The starting design was an antibody Fv, a heavy-chain and a light-chain variable domain, modelled against a bacterial thioredoxin-like fold domain-containing protein. The structures and binding effects described here are presumably reasonable guesses from computation, and none was measured.

Target: MRHKLEIYVADDCPTCTETVNLANIIVNRYANLDVDLINLNNPDTICPDNVFAVPTFIYNERIIFLGNPSLQELDAYFWETGDP

Starting design: VH: EVKLHQSGAELVNPGASVKISCKAPGYTFTTNLIEWVKQRPGHGLEWIGEISLRSGWTNYNEKFKDKATFTADTSSNTAYMQLSSLTSDDSAVYYCAKNNFIYWGQGTTVTVSS VL: DIELTQSPSSMYASLGERVTITCKASQDVRGLLNWFQQKPGKSPKTLIYHANRLNDGVPSRFSGSGSGQDYSLIISSLEFEDMGIYYCLQERRLPLTFGGGTKLELK

Modelled complex:
Amino acid sequence: MRHKLEIYVADDCPTCTETVNLANIIVNRYANLDVDLINLNNPDTICPDNVFAVPTFIYNERIIFLGNPSLQELDAYFWETGDP
Amino acid sequence: EVKLHQSGAELVNPGASVKISCKAPGYTFTTNLIEWVKQRPGHGLEWIGEISLRSGWTNYNEKFKDKATFTADTSSNTAYMQLSSLTSDDSAVYYCAKNNFIYWGQGTTVTVSS
Amino acid sequence: DIELTQSPSSMYASLGERVTITCKASQDVRGLLNWFQQKPGKSPKTLIYHANRLNDGVPSRFSGSGSGQDYSLIISSLEFEDMGIYYCLQERRLPLTFGGGTKLELK
């Protein structure tokens, strides 16, 4: 079973271009993550009750970053948890 | 106003087990995690762990890994916590919470007789 | 584990006084910190989530601030109903951990 990373973005989000780039890096860096990039402006999308700003990073249903992390912060998070 | 409903108080013998329920409202929250918290007089609040109402995925605090077992019934929006091999240290109020602890249950008092 | 240290552990304050309660984390929690109020015999009530966002229905005299390892809960003008115990919680890393609490009593 793969761990899930959901990354919430929106159209009126100046930092979300960087978020898309981070998502691509994460996919290539962590083979055991199921990465979903979710745009809240998509009419088929329901915004989770705990997401109040974008970008927001949710790992296995738990928020791990509010705003964009650095690559070093991402690596440190996953090294410390021992997950993917 | 409490939005999560927990099962009632329990008085149990040492060595027994107890199962506490936590029911989320009938309407669907878009978040799925139920958190479990222990409160003893003079010991503050301790996180026991969590379960997803959608996937059943669990995370346990290592301190409680051999004490607590989480289950969930997704059709009824209900999470359960079973506490096993009860001792007096397990006498406490147990809370469930949801939505990054924005919503709390009313608490379930467990008293382990001496 | 991330340890949360609250200060003070207890205090007395007068009606209308500005009250500040602090929570120091042993590691950076990146704003994933909540504040709760608990009155005797009641469930905790969430006041502030994500460091500085006021929960629905919480009076505007409550506010939160801070970043990194250092966070504060502020009551701008104390009211009688604000007596109780205040806790912080970090949601940055498992296991989730609470502060030891701050008991607030009327002078």
């Amino acid at each position: 079973m793969r761990h899930k990373l959901e990354i919430y973005v929106a159209d009126d989000c100046p930092t979300c271009t960087e978020t898309v780039n981070l998502a691509n890096i994460i996919v290539n860096r962590y083979a055991n993550l199921d990465v979903d990039l979710i745009n809240l402006n998509n009419p088929d999308t329901i915004c989770p009750d705990n997401v109040f700003a974008v970008p927001t990073f949710i790992y296995n249903e738990r928020i791990i970053f509010l705003g964009n992390p650095s690559l070093q912060e991402l690596d440190a998070y996953f090294w410390e948890t021992g997950d993917p | 106003e409490v939005k999560l409903h927990q099962s009632g108080a329990e008085l149990v013998n040492p060595g027994a087990s107890v199962k506490i329920s936590c029911k989320a409202p009938g309407y669907t929250f878009t978040t799925n995690l139920i958190e479990w918290v222990k409160q003893r007089p003079g010991h503050g609040l301790e996180w026991i762990g969590e379960i997803s109402l959608r996937s059943g995925w669990t995370n346990y605090n290592e301190k409680f890994k051999d004490k607590a077992t989480f289950t969930a019934d997704t059709s009824s929006n209900t999470a359960y916590m079973q506490l096993s091999s009860l001792t007096s240290d397990d006498s406490a109020v147990y809370y469930c919470a949801k939505n990054n602890f924005i919503y709390w249950g009313q608490g379930t008092t467990v008293t382990v007789s001496s | 584990d991330i340890e949360l240290t609250q200060s003070p552990s207890s205090m007395y304050a007068s009606l209308g006084e500005r009250v500040t309660i602090t929570c120091k984390a042993s590691q950076d929690v990146r704003g994933l910190l909540n504040w709760f109020q608990q009155k005797p015999g009641k469930s905790p009530k969430t006041l502030i989530y994500h460091a500085n966002r006021l929960n629905d229905g919480v009076p505007s005299r409550f506010s939160g601030s801070g970043s990194g390892q250092d966070y504060s809960l502020i009551i701008s003008s104390l009211e009688f109903e604000d007596m109780g115990i205040y806790y912080c919680l970090q949601e940055r890393r498992l296991p989730l951990t609470f502060g030891g609490g701050t008991k607030l009593e009327l002078k």

Residues are numbered sequentially along each chain. The Fv sat over a target strand running from R62 to L66. Target R62 formed salt bridges with heavy-chain E35 and E50 and light-chain E91, while light-chain L32 covered the hydrophobic stretch just beyond it. The heavy chain also reached target loops around D49 and E61, and the light chain met target F52 and a helix bearing E73, Y77 and E80. Each trial was made from, and compared with, the best design so far, called the parent.

## Trial 1: Heavy-chain 33 and light-chain 53

The first trial combined L to V at heavy-chain position 33 with R to K at light-chain position 53. L33, in CDR-H1, lay against target E61 and R62, and R53, in CDR-L2, against target F52. Predicted binding was far weaker, and the parent stayed.

The variant could not be placed reliably on the target. Valine has less reach than leucine, and lysine lacks the flat guanidinium group that suits an aromatic neighbour, so either substitution could have been responsible.

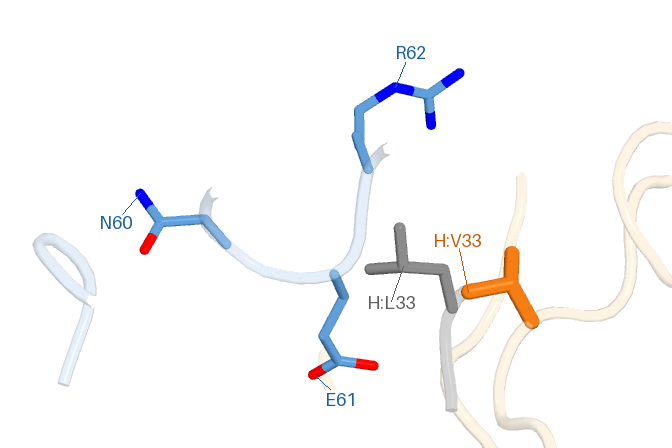
L to V at heavy-chain position 33 beside target N60, E61 and R62, with the old side chain in gray, the new one in orange and target residues in blue. The close-ups each come from a single predicted structure, whose polar contacts are dashed; only those that persist from model to model count as bonds in the text.

## Trial 2: Heavy-chain 52

Next came S to F at heavy-chain position 52, where the CDR-H2 serine hydrogen-bonded to target E61. The variant was a much poorer predicted binder and was dropped.

No dependable complex emerged. Phenylalanine has no hydroxyl to offer the carboxylate, and its ring was probably too large for the space.

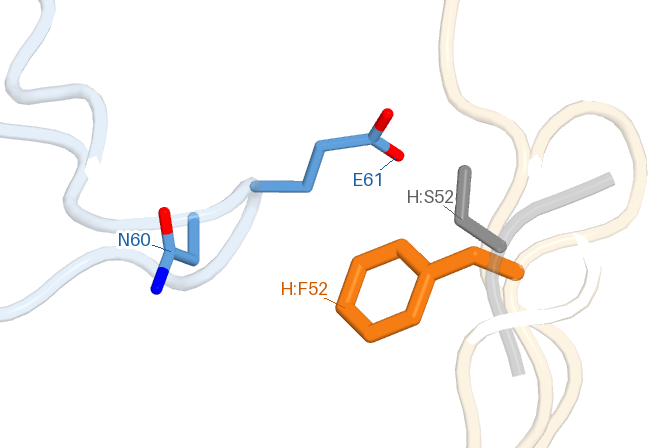
S to F at heavy-chain position 52, with target N60 and E61.

## Trial 3: Heavy-chain 99

In CDR-H3, the substitution was N to T at heavy-chain position 99. The asparagine rested against target D49. This variant came out ahead in the prediction and became the parent.

T99 touched both D49 and N50 of the target, and heavy-chain N100 settled against N50 too, although heavy-chain N32 lost its hydrogen bond to target E61. The compact, branched threonine may have let the two loops fit more closely.

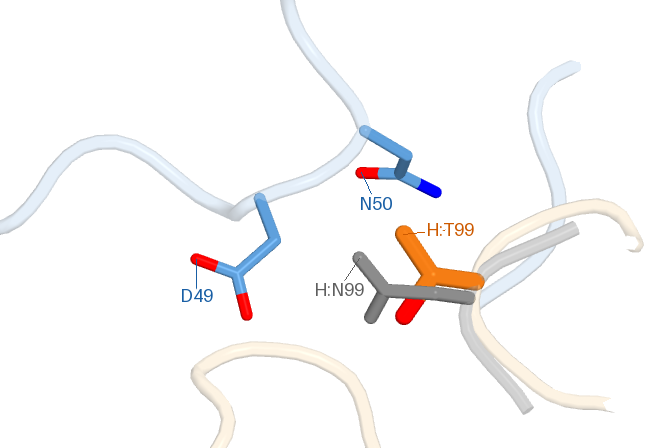
N to T at heavy-chain position 99, with target D49 and N50.

## Trial 4: Heavy-chain 50

E to D at heavy-chain position 50 shortened a CDR-H2 acid that formed a salt bridge with target R62. The substitution was predicted to be beneficial and was carried forward.

D50 kept the salt bridge, and heavy-chain N32 regained its bond to target E61, while heavy-chain W57 and light-chain L96 drew away from the target. The contacts do not clearly explain the gain, though a shorter acid may hold the arginine with less flexibility to give up.

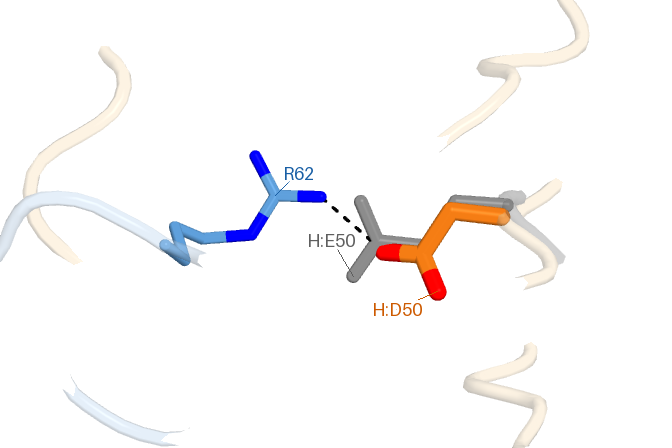
E to D at heavy-chain position 50, with target R62.

## Trial 5: Heavy-chain 55

This trial made S to R at heavy-chain position 55, a CDR-H2 site that only grazed target E61. Predicted binding was about the same, so the parent was retained.

R55 formed a salt bridge with E61, but heavy-chain N32 lost its hydrogen bond to that residue, and contacts with target P48 and N50 loosened. The gains and losses may simply have cancelled.

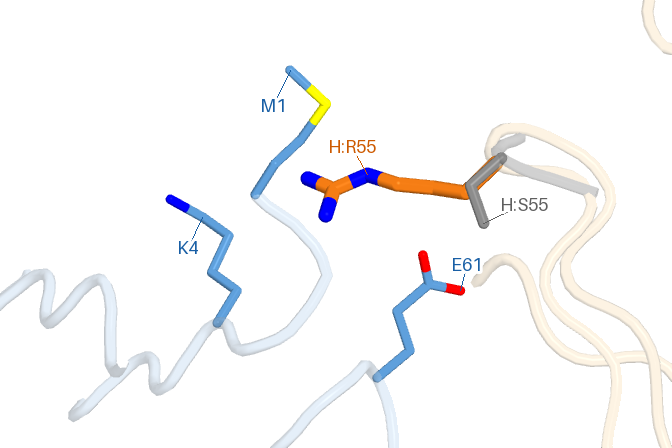
S to R at heavy-chain position 55, with target M1, K4 and E61.

## Trial 6: Heavy-chain 31

T to Y at heavy-chain position 31 replaced a CDR-H1 threonine nestled against target P48, D49 and N50. The variant came out behind in the prediction and was set aside.

The tyrosine made only glancing contact with target D49, N50 and E61. Heavy-chain R54 gained a salt bridge to E61, but heavy-chain T30 lost hydrogen bonds to target C47 and D49, and N32 lost its bond to E61. In this parent, the ring seems to have disturbed its neighbours without finding a firm seat.

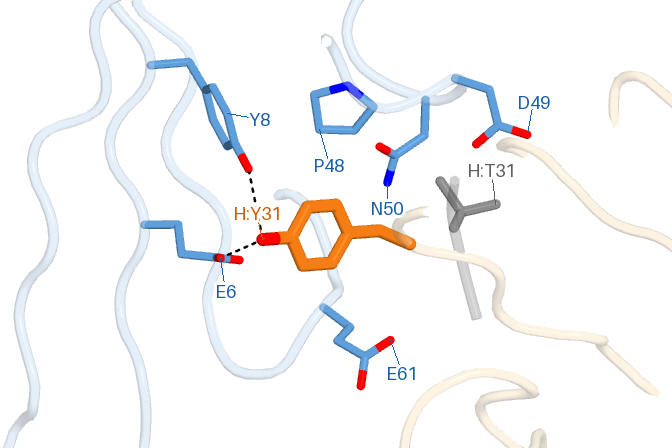
T to Y at heavy-chain position 31, with target E6, Y8, P48, D49, N50 and E61.

## Trial 7: Heavy-chain 32

One residue along, N to S at heavy-chain position 32 altered a hydrogen-bond partner of target E61. The substitution was predicted to be neutral and was not kept.

The shorter serine hardly reached E61, while heavy-chain R54 picked up a salt bridge to it. With several polar groups nearby, this glutamate could apparently trade one partner for another.

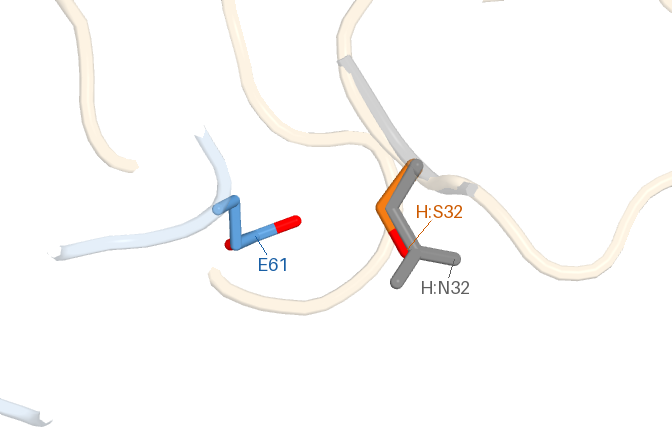
N to S at heavy-chain position 32, with target E61.

## Trial 8: Light-chain 93

In CDR-L3, R to M at light-chain position 93 replaced an arginine that lay along target Y77 and E80 and formed a salt bridge with the latter. Predicted binding was essentially unchanged, and the parent stood.

M93 still touched E80, without the charge pairing or the Y77 contact, and a few contacts elsewhere slipped. The salt bridge probably contributed little, as is common where water competes for the charges.

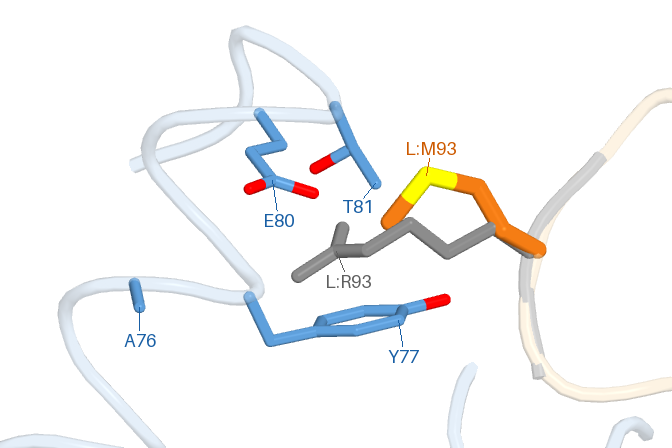
R to M at light-chain position 93, with target A76, Y77, E80 and T81.

## Trial 9: Light-chain 32 and 93

L to Y at light-chain position 32 was paired with R to K at light-chain position 93. L32, in CDR-L1, covered target I63, I64 and L66, while R93 met target Y77 and E80. The pair was expected to hurt binding badly and was discarded.

The prediction gave no trustworthy arrangement of the complex. Since position 93 had tolerated methionine, the likelier cause was tyrosine crowding the hydrophobic patch, though this trial did not separate the two.

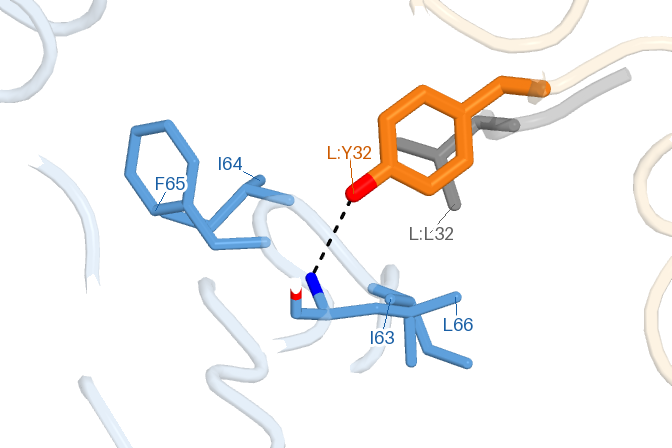
L to Y at light-chain position 32, with target I63, I64, F65 and L66.

## Trial 10: Light-chain 32

L to D at light-chain position 32 was tried alone, again replacing the leucine over target I63, I64 and L66. Predicted binding was much weaker, leaving the parent in place.

How this variant would sit remained uncertain. Aspartate would remove hydrophobic contact and put a charge against nonpolar side chains, a plausible double penalty.

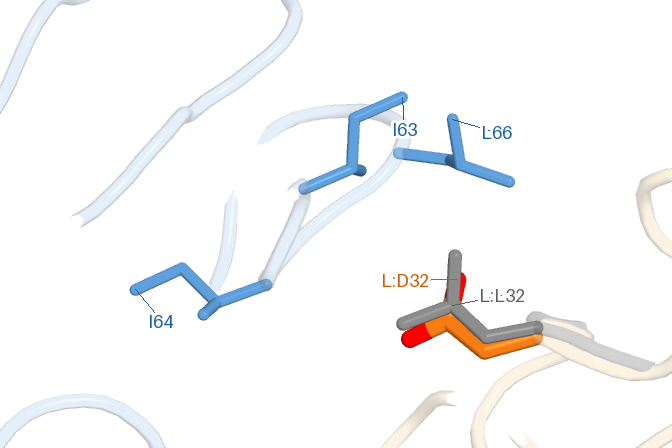
L to D at light-chain position 32, laid onto the parent's pose beside target I63, I64 and L66.

## Trial 11: Heavy-chain 33 and light-chain 93

Here L to K at heavy-chain position 33 accompanied R to N at light-chain position 93. The leucine had leaned on target E61 and R62, and the arginine on target Y77 and E80. The result was a poorer predicted binder, which was not pursued.

The Fv adopted a different pose, with K33 hydrogen-bonded to the backbone of target V35 and N93 just brushing target N28, R29 and A31. Losing leucine's fit beside R62, or bringing a positive charge near it, may have unsettled the original site, but neither substitution was isolated.

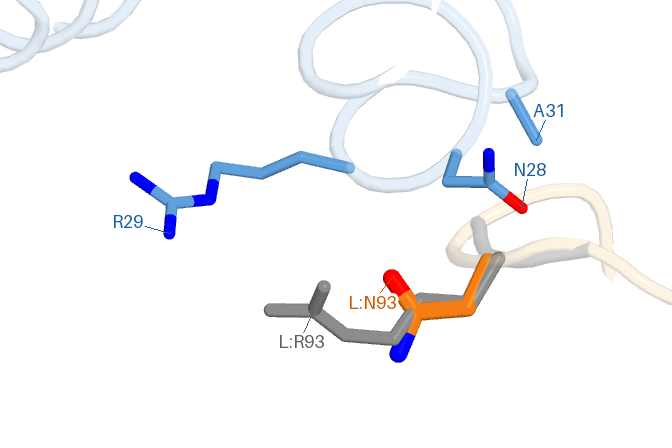
R to N at light-chain position 93, with the parent laid onto the variant's pose beside target N28, R29 and A31.

## Trial 12: Heavy-chain 57 and 100

This trial joined W to R at heavy-chain position 57 with N to S at heavy-chain position 100. W57, in CDR-H2, had no consistent target contact in the parent, while N100, in CDR-H3, touched and hydrogen-bonded to target N50. Predicted binding was stronger, and both substitutions passed into the new parent.

R57 stretched along target M1 and N60 and hydrogen-bonded to target H3, whereas S100 only skimmed target N50 and I63. Heavy-chain T31 and T99 gained hydrogen bonds to target D49 as T30 lost one. The arginine's reach and the room freed by serine could each have contributed.

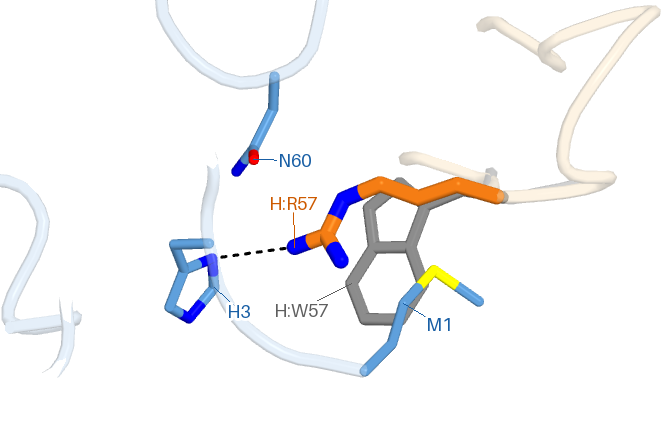
W to R at heavy-chain position 57, with target M1, H3 and N60.

## Trial 13: Heavy-chain 50 and light-chain 32

D to T at heavy-chain position 50 came with L to I at light-chain position 32. The aspartate formed a salt bridge with target R62, and the leucine covered target I63, I64 and L66. This combination came out behind in the prediction and was dropped.

T50 offered R62 a hydrogen bond in place of the salt bridge, while I32 touched the same residues as leucine. The lost charge is the more visible explanation, although isoleucine's different branching may also have mattered.

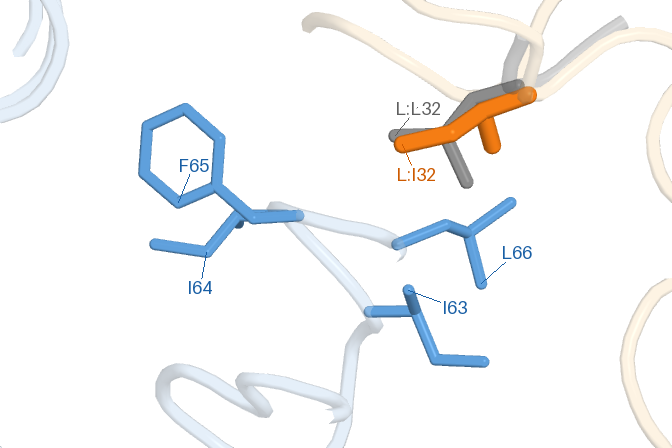
L to I at light-chain position 32, with target I63, I64, F65 and L66.

## Trial 14: Light-chain 96

L to F at light-chain position 96 enlarged a CDR-L3 residue that only lightly touched target R62 in the parent. The substitution was predicted to be deleterious and was not adopted.

F96 pressed against R62, but light-chain E91 lost its salt bridge to that arginine. The ring apparently made its contact at the expense of a more useful one.

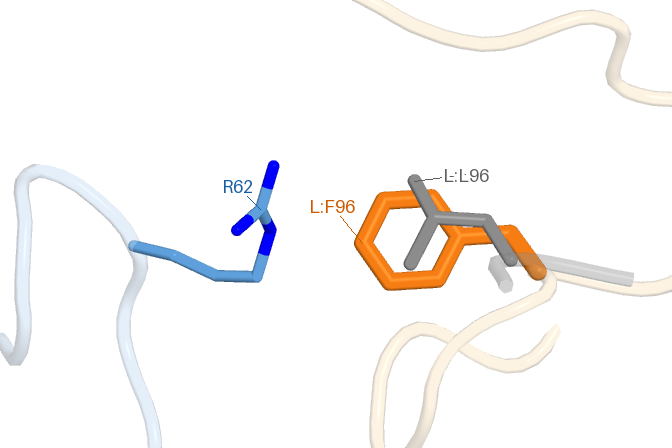
L to F at light-chain position 96, with target R62.

## Trial 15: Heavy-chain 31 and light-chain 49

T to Y at heavy-chain position 31 returned, now with Y to E at light-chain position 49. T31 touched target P48 and hydrogen-bonded to D49, and the framework residue Y49 lay against target F52. The variant was a better predicted binder and became the parent.

This time Y31 hydrogen-bonded to target E6 and Y8 and sat among P48, I58 and E61, using both its hydroxyl and its ring. Light-chain E49 kept contact with F52. Heavy-chain N32 gained a backbone hydrogen bond to target E61, while T30 again gave up bonds. Tyrosine alone had been predicted to hurt in trial 6, so its new seat may have depended on E49, the substitutions from trial 12, or both.

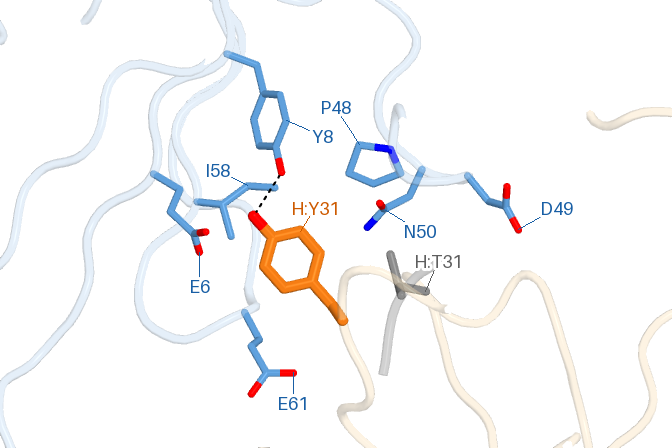
T to Y at heavy-chain position 31, with target E6, Y8, P48, D49, N50, I58 and E61.

## Trial 16: Light-chain 32

H was substituted for the leucine over target I63, I64 and L66, making L to H at light-chain position 32. The variant fell far behind in the prediction, and the parent remained.

No convincing bound arrangement was found. A rigid, polar imidazole probably matched this nonpolar surface poorly.

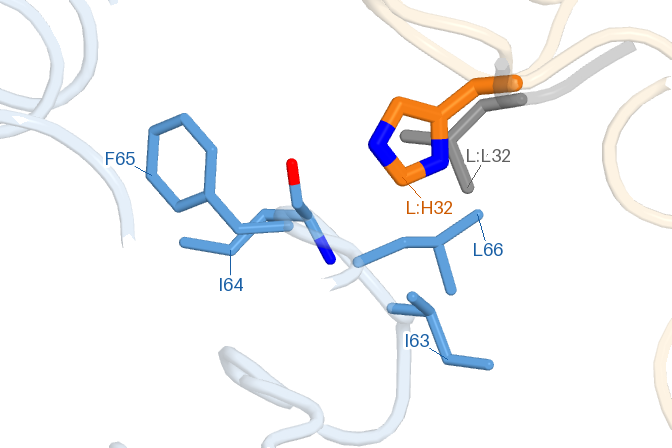
L to H at light-chain position 32, laid onto the parent's pose beside target I63, I64, F65 and L66.

## The resulting design

The best design was the one from trial 15. It carried heavy-chain Y31, D50, R57, T99 and S100 and light-chain E49. It was a far better predicted binder than the starting design, with a confidently modelled interface.

Final design: VH: EVKLHQSGAELVNPGASVKISCKAPGYTFTYNLIEWVKQRPGHGLEWIGDISLRSGRTNYNEKFKDKATFTADTSSNTAYMQLSSLTSDDSAVYYCAKTSFIYWGQGTTVTVSS VL: DIELTQSPSSMYASLGERVTITCKASQDVRGLLNWFQQKPGKSPKTLIEHANRLNDGVPSRFSGSGSGQDYSLIISSLEFEDMGIYYCLQERRLPLTFGGGTKLELK

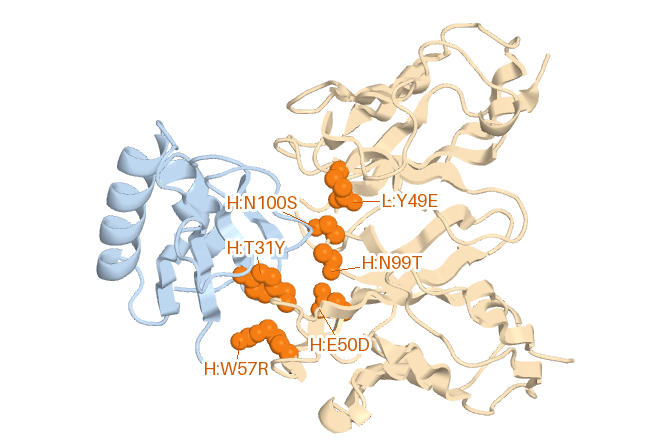
The whole final complex, with the target in pale blue, the binder in pale orange and side chains that differ from the start as orange spheres.

## What this target wants

The predictions favor acids around target R62, supplied by heavy-chain E35 and D50 and light-chain E91, with aspartate preferred to glutamate at position 50. They also favor keeping leucine at heavy-chain 33 and light-chain 96 beside that arginine, and at light-chain 32 over target I63, I64 and L66. Every variant that replaced one of these leucines had weaker predicted binding, though several carried a second substitution.

Along the target's loops, the predictions favor small polar residues: serine at heavy-chain 52 for E61, and threonine at heavy-chain 99 for D49 and N50. Larger side chains with hydrogen-bonding tips, heavy-chain R57 and Y31, reached additional target surface, but each was kept as part of a pair, and the tyrosine depended on its context.

The predictions argue against bulky rings at heavy-chain 52 or light-chain 96, and against charged or polar side chains at light-chain 32. Adding a salt bridge at heavy-chain 55 or removing one at light-chain 93 made little predicted difference, which suggests that preserving the fit along the strand from R62 to L66 matters more than adding charge pairs around its edge.